Engineer: The target is a group-specific protein from Bacillales, possibly just one domain of it, and the binder is a nanobody.

Target sequence: MKFYKVSYGEELAIKIIAANSPYEAVGFYLMEAQSDYGEVEYVNINRLGLRERVKVDYGHIAIYDTVEEIYHRQKIVDLPCVIANLLPKI

Starting nanobody: QWQLVESGGGLVQAGGSLRLSCTASGFTFSNALMGWYRQTAGNEREWVAFILGDGSAYYADSVKGRFTISRDNAKNTVYLQMNSLKPEDTAVYYCAAVSSGERFYVHWGQGTPVTVSS

Structure prediction before any mutation:
């Protein structure tokens, strides 16, 4: 399996999705995501390595974790799936 | 440059069937992710089905076993076969296409209305 950072445009509603291809990741992202005021123009997607650190939104706090650490906390893996919500870098 | 044209919507009795079509132009269809969404007045657009370039298909739980998505790459067309229709399937159905490249652009059709009467 592979890990993808997916967002509306550059930094909106950023998620990590575990999937077998970028098309599968984008399709699942669009299934989960909504737009309040119009159509989505584009989705940005980047493949992540296991050692890559990301800023994870855990609700009341944000913590930098590796993709590997996030994945190992998951109990069930039916692909595709969202494994994290991220905060924007800016 | 991308163009998506839906057809096949209409009025049908509960328990009936419809086949929606979406014909695409302006892109390489065989690689595109194609899908169907639906929307009722005052609500958010709901995902119905996706089909990948390799033919792998994915369905919302509410339509599994009743709806089938398929593609005909020679005709640049994606289909949604809707069987065992229920009044709650009443919506405007939208075709969506996701192109490949550096970015994944999403293109929408104008929609085709479906009404399922009891």
């Amino acid at each position: 399996m592979k890990f993808y950072k997916v967002s509306y445009g550059e930094e909106l509603a950023i998620k990590i999705i575990a999937a077998n291809s970028p098309y599968e990741a984008v399709g699942f992202y669009l299934m989960e995501a909504q737009s309040d005021y119009g159509e989505v123009e584009y989705v940005n997607i980047n493949r992540l390595g296991l050692r890559e650190r990301v800023k994870v939104d855990y609700g009341h706090i944000a913590i930098y974790d590796t993709v590997e650490e996030i994945y190992h906390r998951q109990k069930i893996v039916d692909l595709p799936c969202v494994i994290a919500n991220l905060l924007p870098k800016i | 440059q991308w163009q998506l044209v839906e057809s096949g919507g209409g009025l049908v009795q509960a328990g009936g069937s419809l086949r929606l079509s979406c014909t695409a132009s302006g892109f390489t269809f065989s690689n595109a992710l194609m899908g169907w969404y639906r929307q009722t007045a005052g609500n958010e657009r709901e995902w119905v089905a996706f089909i990948l370039g390799d033919g792998s298909a994915y369905y919302a739980d509410s339509v599994k076993g009743r709806f089938t998505i398929s593609r005909d790459n020679a005709k640049n067309t994606v289909y949604l076969q809707m069987n065992s229709l229920k009044p709650e399937d009443t919506a405007v159905y939208y075709c969506a296409a996701v192109s490949s490249g550096e970015r994944f652009y999403v293109h929408w059709g104008q929609g085709t209305p479906v009404t399922v009467s009891s």

Where do they meet?

Analyst: At a helical face of the target, including Tyr23, Val26, Gly27 and Met31, and along its strand around Tyr42 and Val43. The nanobody's CDR1 and CDR2 loops lie against the helix, while CDR3 also pairs with the strand, backbone to backbone. Numbering is sequential along each chain and follows no antibody scheme. The structures and binding changes all come from computer predictions, not laboratory measurements.

Engineer: Call the best design so far the template. I'm deciding whether to order a nanobody mutant with leucine 52 to serine and tyrosine 58 to histidine. Leu52 rests on target Tyr23, while Tyr58 hydrogen-bonds to target Glu24 and touches Pro80. Is predicted binding better or worse?

Analyst: Worse; predicted binding drops. The mutant can't be placed reliably on the target. Smaller side chains may cover the helix less well, but the two edits can't be judged separately.

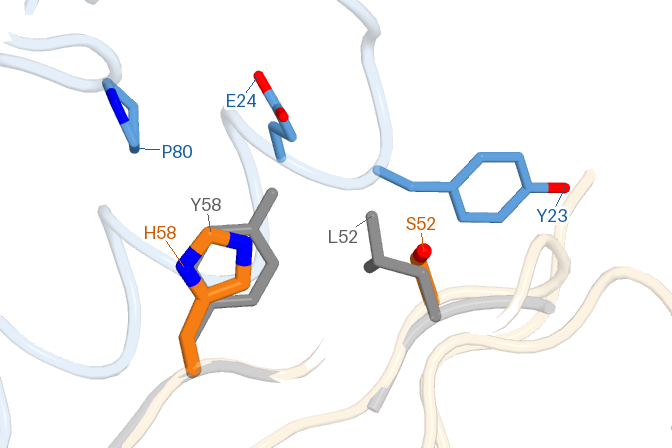
Leucine 52 to serine and tyrosine 58 to histidine, with old side chains gray, new ones orange, and target Tyr23, Glu24 and Pro80 blue. Only one of the repeated predictions is pictured each time, with dashes for its possible hydrogen bonds; some don't hold up in repeat predictions, and the text doesn't count them.

Engineer: In CDR3, Arg103 forms a salt bridge with target Glu10 and touches Tyr42. Binder Val106 meets target Leu30 and Val40 and pairs with Glu41's backbone. Tell me if arginine 103 to phenylalanine plus valine 106 to phenylalanine is expected to compromise binding.

Analyst: Yes, modelled binding is compromised, and no dependable arrangement emerges. Losing the charge or crowding the strand could be responsible.

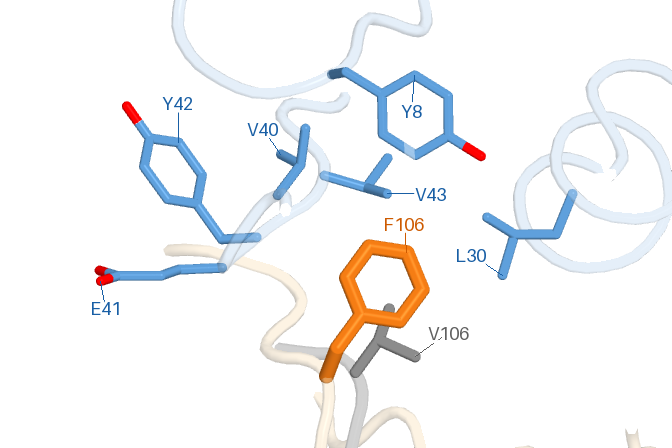
Valine 106 to phenylalanine, near target Leu30, Val40 and Glu41.

Engineer: Binder Leu33, in CDR1, touches target Tyr23. Is leucine 33 to phenylalanine, with valine 106 to methionine at that same strand contact, expected to leave the target held more firmly?

Analyst: No, less firmly, by prediction. The new contacts are uncertain. Both replacements are larger, so either might lack room.

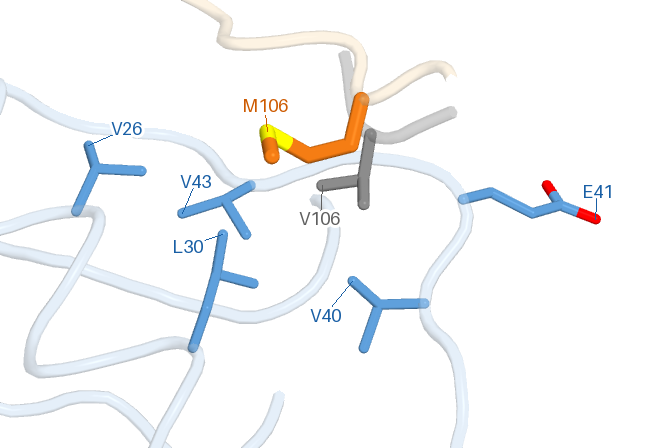
Valine 106 to methionine, near target Val26, Leu30 and Val40.

Engineer: Phe50 in CDR2 lies over target Gly27. Is modelled binding better with phenylalanine 50 to arginine plus arginine 103 to tyrosine, which replaces target Glu10's partner?

Analyst: No, it's predicted to be worse, with no trustworthy placement. Glycine leaves a flat patch on the helix that probably suits a ring more than a charged chain, though the edit at 103 may also matter.

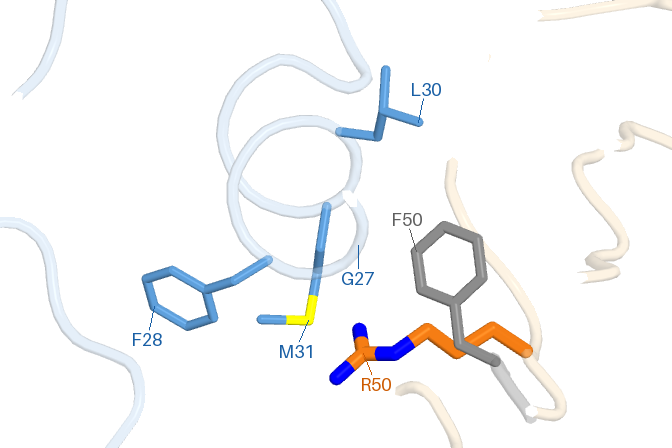
Phenylalanine 50 to arginine, facing target Gly27, Phe28 and Met31.

Engineer: Take leucine 33 to isoleucine with phenylalanine 50 to histidine, where the old residues touch target Tyr23 and Gly27 respectively. Pick the word for its predicted binding: stronger or weaker?

Analyst: Stronger, as computed, so this becomes the template. Ile33 reaches target Val26 and Gly27 as well as Tyr23, and His50 still covers Gly27, although binder Trp108 loses contact with target Glu39. Isoleucine branches closer to the backbone, which may fit this helix better, but neither edit is tested alone.

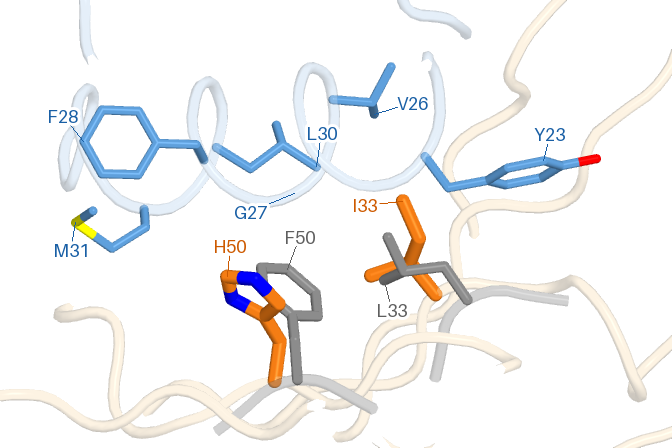
Leucine 33 to isoleucine and phenylalanine 50 to histidine, against target Tyr23, Val26 and Gly27.

Engineer: Phe104 in CDR3 sits among target Tyr23, Val26 and Ile45 and pairs with Val43's backbone. Quick check on phenylalanine 104 to tyrosine: gain, loss or wash?

Analyst: A large predicted loss, leaving no clear bound position. The only addition is a hydroxyl, which suggests this greasy pocket has no room or hydrogen-bond partner for it.

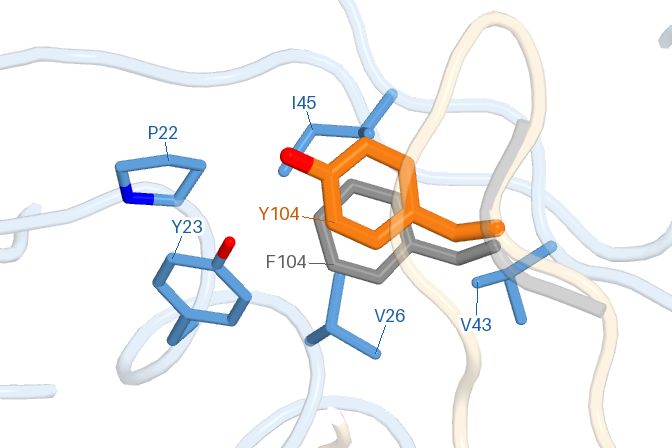
Phenylalanine 104 to tyrosine, among target Tyr23, Val26, Val43 and Ile45.

Engineer: The template's His50 covers target Gly27. If I order histidine 50 to serine, is the expected binding better or worse?

Analyst: Far worse; expected binding falls sharply, and the mutant's placement is unresolved. Serine is probably too small to cover the patch as a ring does.

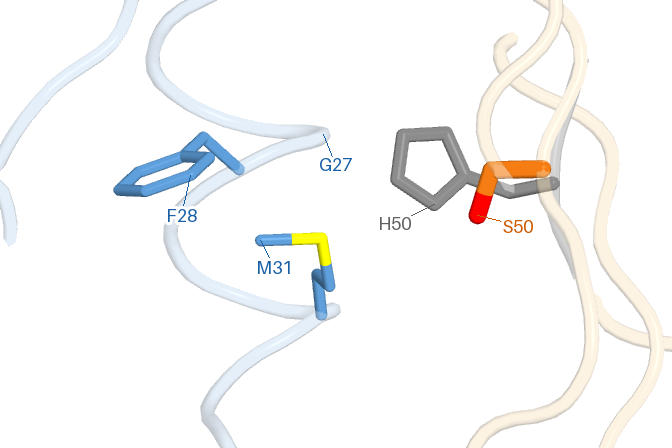
Histidine 50 to serine, opposite target Gly27, Phe28 and Met31.

Engineer: Consider histidine 50 to phenylalanine over that same glycine, with tyrosine 105 to arginine in CDR3. Tyr105 leans on target Tyr42. Does the pair compromise modelled binding?

Analyst: It doesn't; it strengthens predicted binding, and both edits enter the template. Phe50 contacts target Gly27, Phe28 and Met31, while Arg105 only grazes target Glu41 and Tyr42. Binder Tyr58 also gains packing against target Glu24 and Pro80. The broader nonpolar ring is a plausible contributor, though its share isn't isolated.

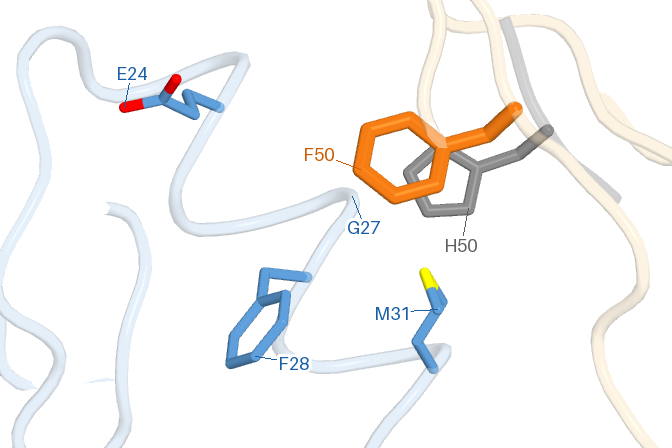
Histidine 50 to phenylalanine, beside target Gly27, Phe28 and Met31.

Engineer: Tyr59 in CDR2 just brushes target Met31, and Val98 in CDR3 hardly reaches target Val26 and Leu30. I'm curious whether tyrosine 59 to asparagine with valine 98 to isoleucine is expected to hold the target more firmly.

Analyst: No, less firmly in the prediction. Ile98 settles against target Leu30, but Asn59 makes no consistent contact, and binder Arg103 loses its salt bridge to target Glu10. Tyr59 might support the nanobody's own structure, but the contacts don't settle the cause.

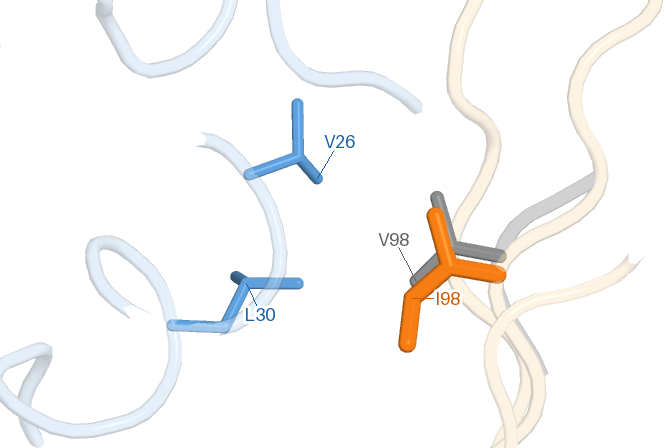
Valine 98 to isoleucine, near target Val26 and Leu30.

Engineer: Is the nanobody predicted to bind better with tyrosine 58 to glutamate and phenylalanine 104 to tryptophan? Tyr58 engages target Glu24 and Pro80, and Phe104 fills the pocket by target Val26 and Ile45.

Analyst: No, far worse, as modelled. Trp104 keeps the backbone pairing and adds packing with target Pro22 and Val43, but Glu58 has no lasting contact. Binder Leu52 leaves target Tyr23 and the Arg103 salt bridge goes, though binder Ser100 gains a hydrogen bond to Tyr23. Target Glu24 may repel Glu58, or the bulky tryptophan may shift the nanobody.

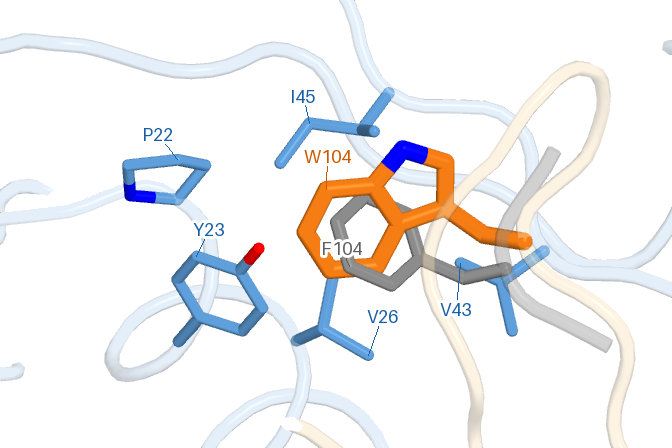
Phenylalanine 104 to tryptophan, among target Pro22, Tyr23, Val26 and Ile45.

Engineer: Binder Phe50 covers target Gly27, Phe28 and Met31, and Leu52 touches target Tyr23 and Glu24. With phenylalanine 50 to histidine and leucine 52 to tyrosine, is computed binding stronger or weaker?

Analyst: Much weaker, by prediction, with no convincing bound arrangement. An earlier template accommodates His50, so suspicion falls on tyrosine's bulk at 52, without proof.

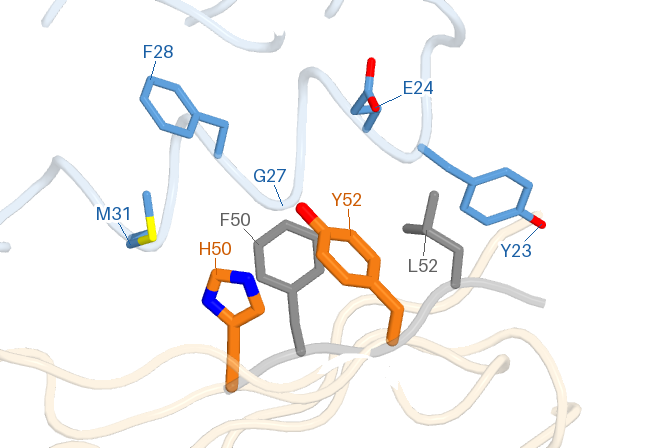
Phenylalanine 50 to histidine and leucine 52 to tyrosine, along target Tyr23, Glu24, Gly27 and Met31.

Engineer: Tyrosine 58 to asparagine alone replaces the ring that hydrogen-bonds to target Glu24 and rests on Pro80. Gain, loss or wash?

Analyst: A computed loss. Asn58 only skims target Glu24, Met31 and Pro80, and binder Ile33 loses touch with target Gly27. Asparagine can form hydrogen bonds but apparently lacks the reach here.

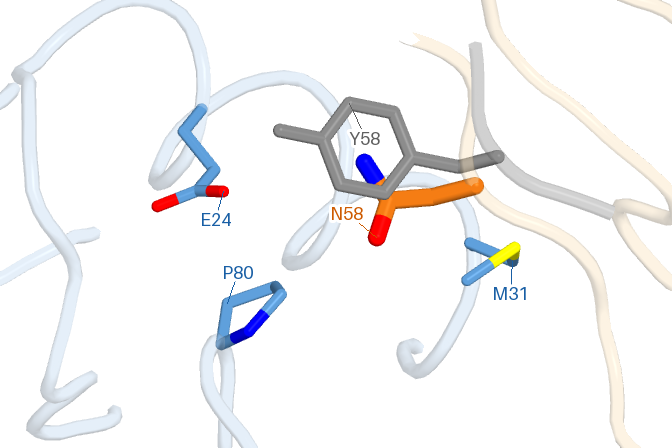
Tyrosine 58 to asparagine, near target Glu24, Met31 and Pro80.

Engineer: I'm weighing an order for phenylalanine 50 to tyrosine, at the contact with target Gly27, Phe28 and Met31. Is it expected to be better or worse than the template?

Analyst: Far worse; predicted binding drops steeply. Tyr50 keeps those contacts and even hydrogen-bonds to target Phe28's backbone. However, binder Leu52 and Tyr58 lose packing with target Tyr23 and Glu24 respectively, and the Arg103 salt bridge disappears. Making room for the hydroxyl may disturb the surrounding fit.

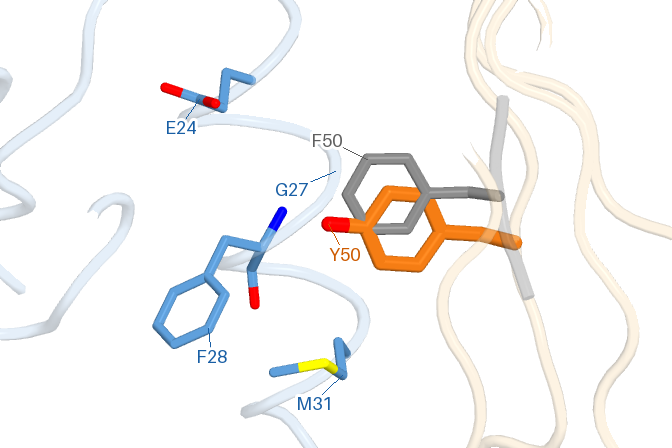
Phenylalanine 50 to tyrosine, against target Gly27, Phe28 and Met31.

Engineer: Binder Ile33 spans target Tyr23, Val26 and Gly27, and Ser100 in CDR3 touches Tyr23 too. Tell me if isoleucine 33 to leucine with serine 100 to lysine compromises modelled binding.

Analyst: Yes, it's predicted to. Leu33 keeps only Tyr23, which Lys100 scarcely reaches. Binder Arg103 loses its bonds to target Glu10 and Tyr42, although binder Glu44 and Val106 pick up target Gln34 and Leu30. Thinner packing around the helix is a likely cost.

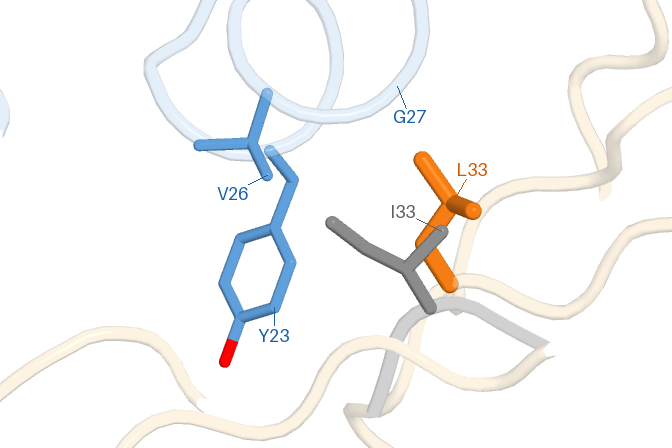
Isoleucine 33 to leucine, beside target Tyr23, Val26 and Gly27.

Engineer: What about serine 100 to isoleucine alone, at that contact with target Tyr23? Is the target predicted to be bound more firmly?

Analyst: Yes, more firmly in the model, making this the template. Ile100 lies against Tyr23, probably offering its ring more nonpolar surface. Binder Phe104 adds packing with target Val43, and Trp108 hydrogen-bonds to target Val40's backbone. The gain comes despite Ile33 leaving target Gly27 and Arg103 losing its salt bridge.

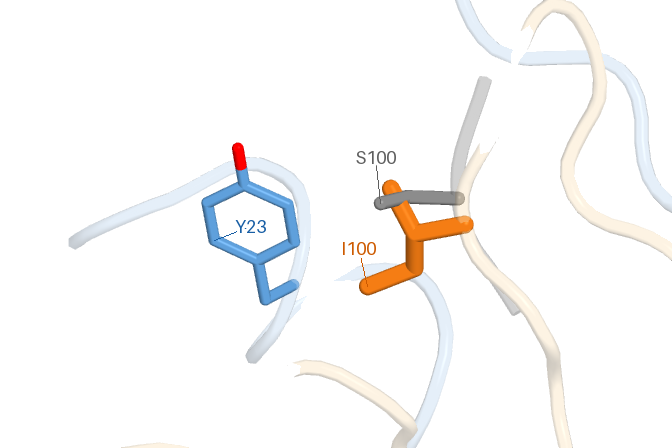
Serine 100 to isoleucine, next to target Tyr23.

Engineer: Binder Leu52 touches target Tyr23 and Glu24. Is predicted binding better with leucine 52 to lysine?

Analyst: No, it's computed to be far worse, and the contacts can't be assigned with confidence. Although target Glu24 offers an opposite charge, this spot seems to prefer a branched hydrophobic side chain.

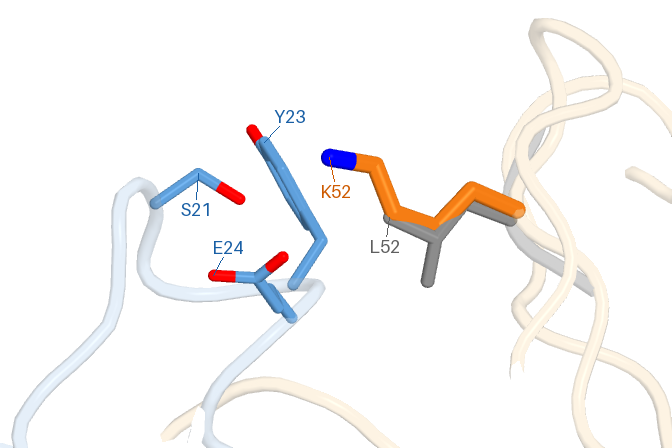
Leucine 52 to lysine, overlaid on the template's pose beside target Ser21, Tyr23 and Glu24.

Engineer: Take leucine 52 to isoleucine at that same spot, with arginine 105 to tyrosine. In the current template, Arg105 forms a salt bridge with target Glu41. Is modelled binding stronger or weaker?

Analyst: Stronger, by prediction, and both edits are kept. Ile52 rests on target Tyr23 and Tyr105 on target Tyr42, which loses its hydrogen bond from binder Arg103. Ring packing may be worth more than the salt bridge in this setting, or isoleucine may fit better. Position 105 has changed in both directions within improved pairs, so its preference remains unclear.

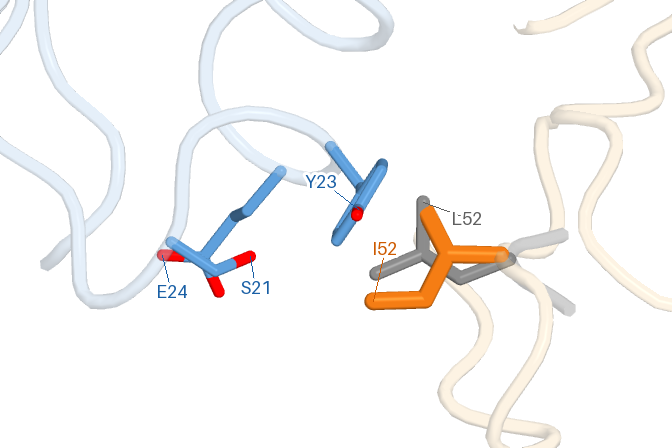
Leucine 52 to isoleucine, beside target Ser21, Tyr23 and Glu24.

Engineer: Which design is best overall?

Analyst: That latest template: QWQLVESGGGLVQAGGSLRLSCTASGFTFSNAIMGWYRQTAGNEREWVAFIIGDGSAYYADSVKGRFTISRDNAKNTVYLQMNSLKPEDTAVYYCAAVSIGERFYVHWGQGTPVTVSS

Its net edits are leucine 33 to isoleucine, leucine 52 to isoleucine and serine 100 to isoleucine, all touching target Tyr23. It is predicted to bind far better than the start, with moderate confidence in the modelled interface.

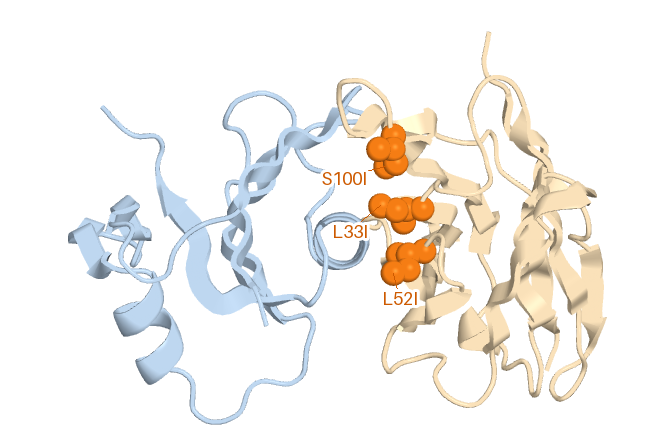
The whole final complex, with the target pale blue, the binder pale orange and side chains that differ from the start as orange spheres.

Engineer: So what does this target want from a binder?

Analyst: The predictions favor branched hydrophobic side chains around target Tyr23, here isoleucines at binder positions 33, 52 and 100, though only 100 has a single edit behind it. They favor phenylalanine at 50 over target Gly27, phenylalanine at 104 in the pocket by target Val26 and Ile45, and tyrosine at 58 to reach target Glu24 and Pro80. Binder residues 104 and 106 pair their backbones with the target strand, while the salt bridges appear dispensable.

They disfavor an added hydroxyl on the ring at 50 or 104, serine at 50, lysine at 52 and a short polar residue at 58. Larger residues at 106 look doubtful, on paired edits only. An extra hydrogen bond or contact seems to count for little when the packing along the helix suffers.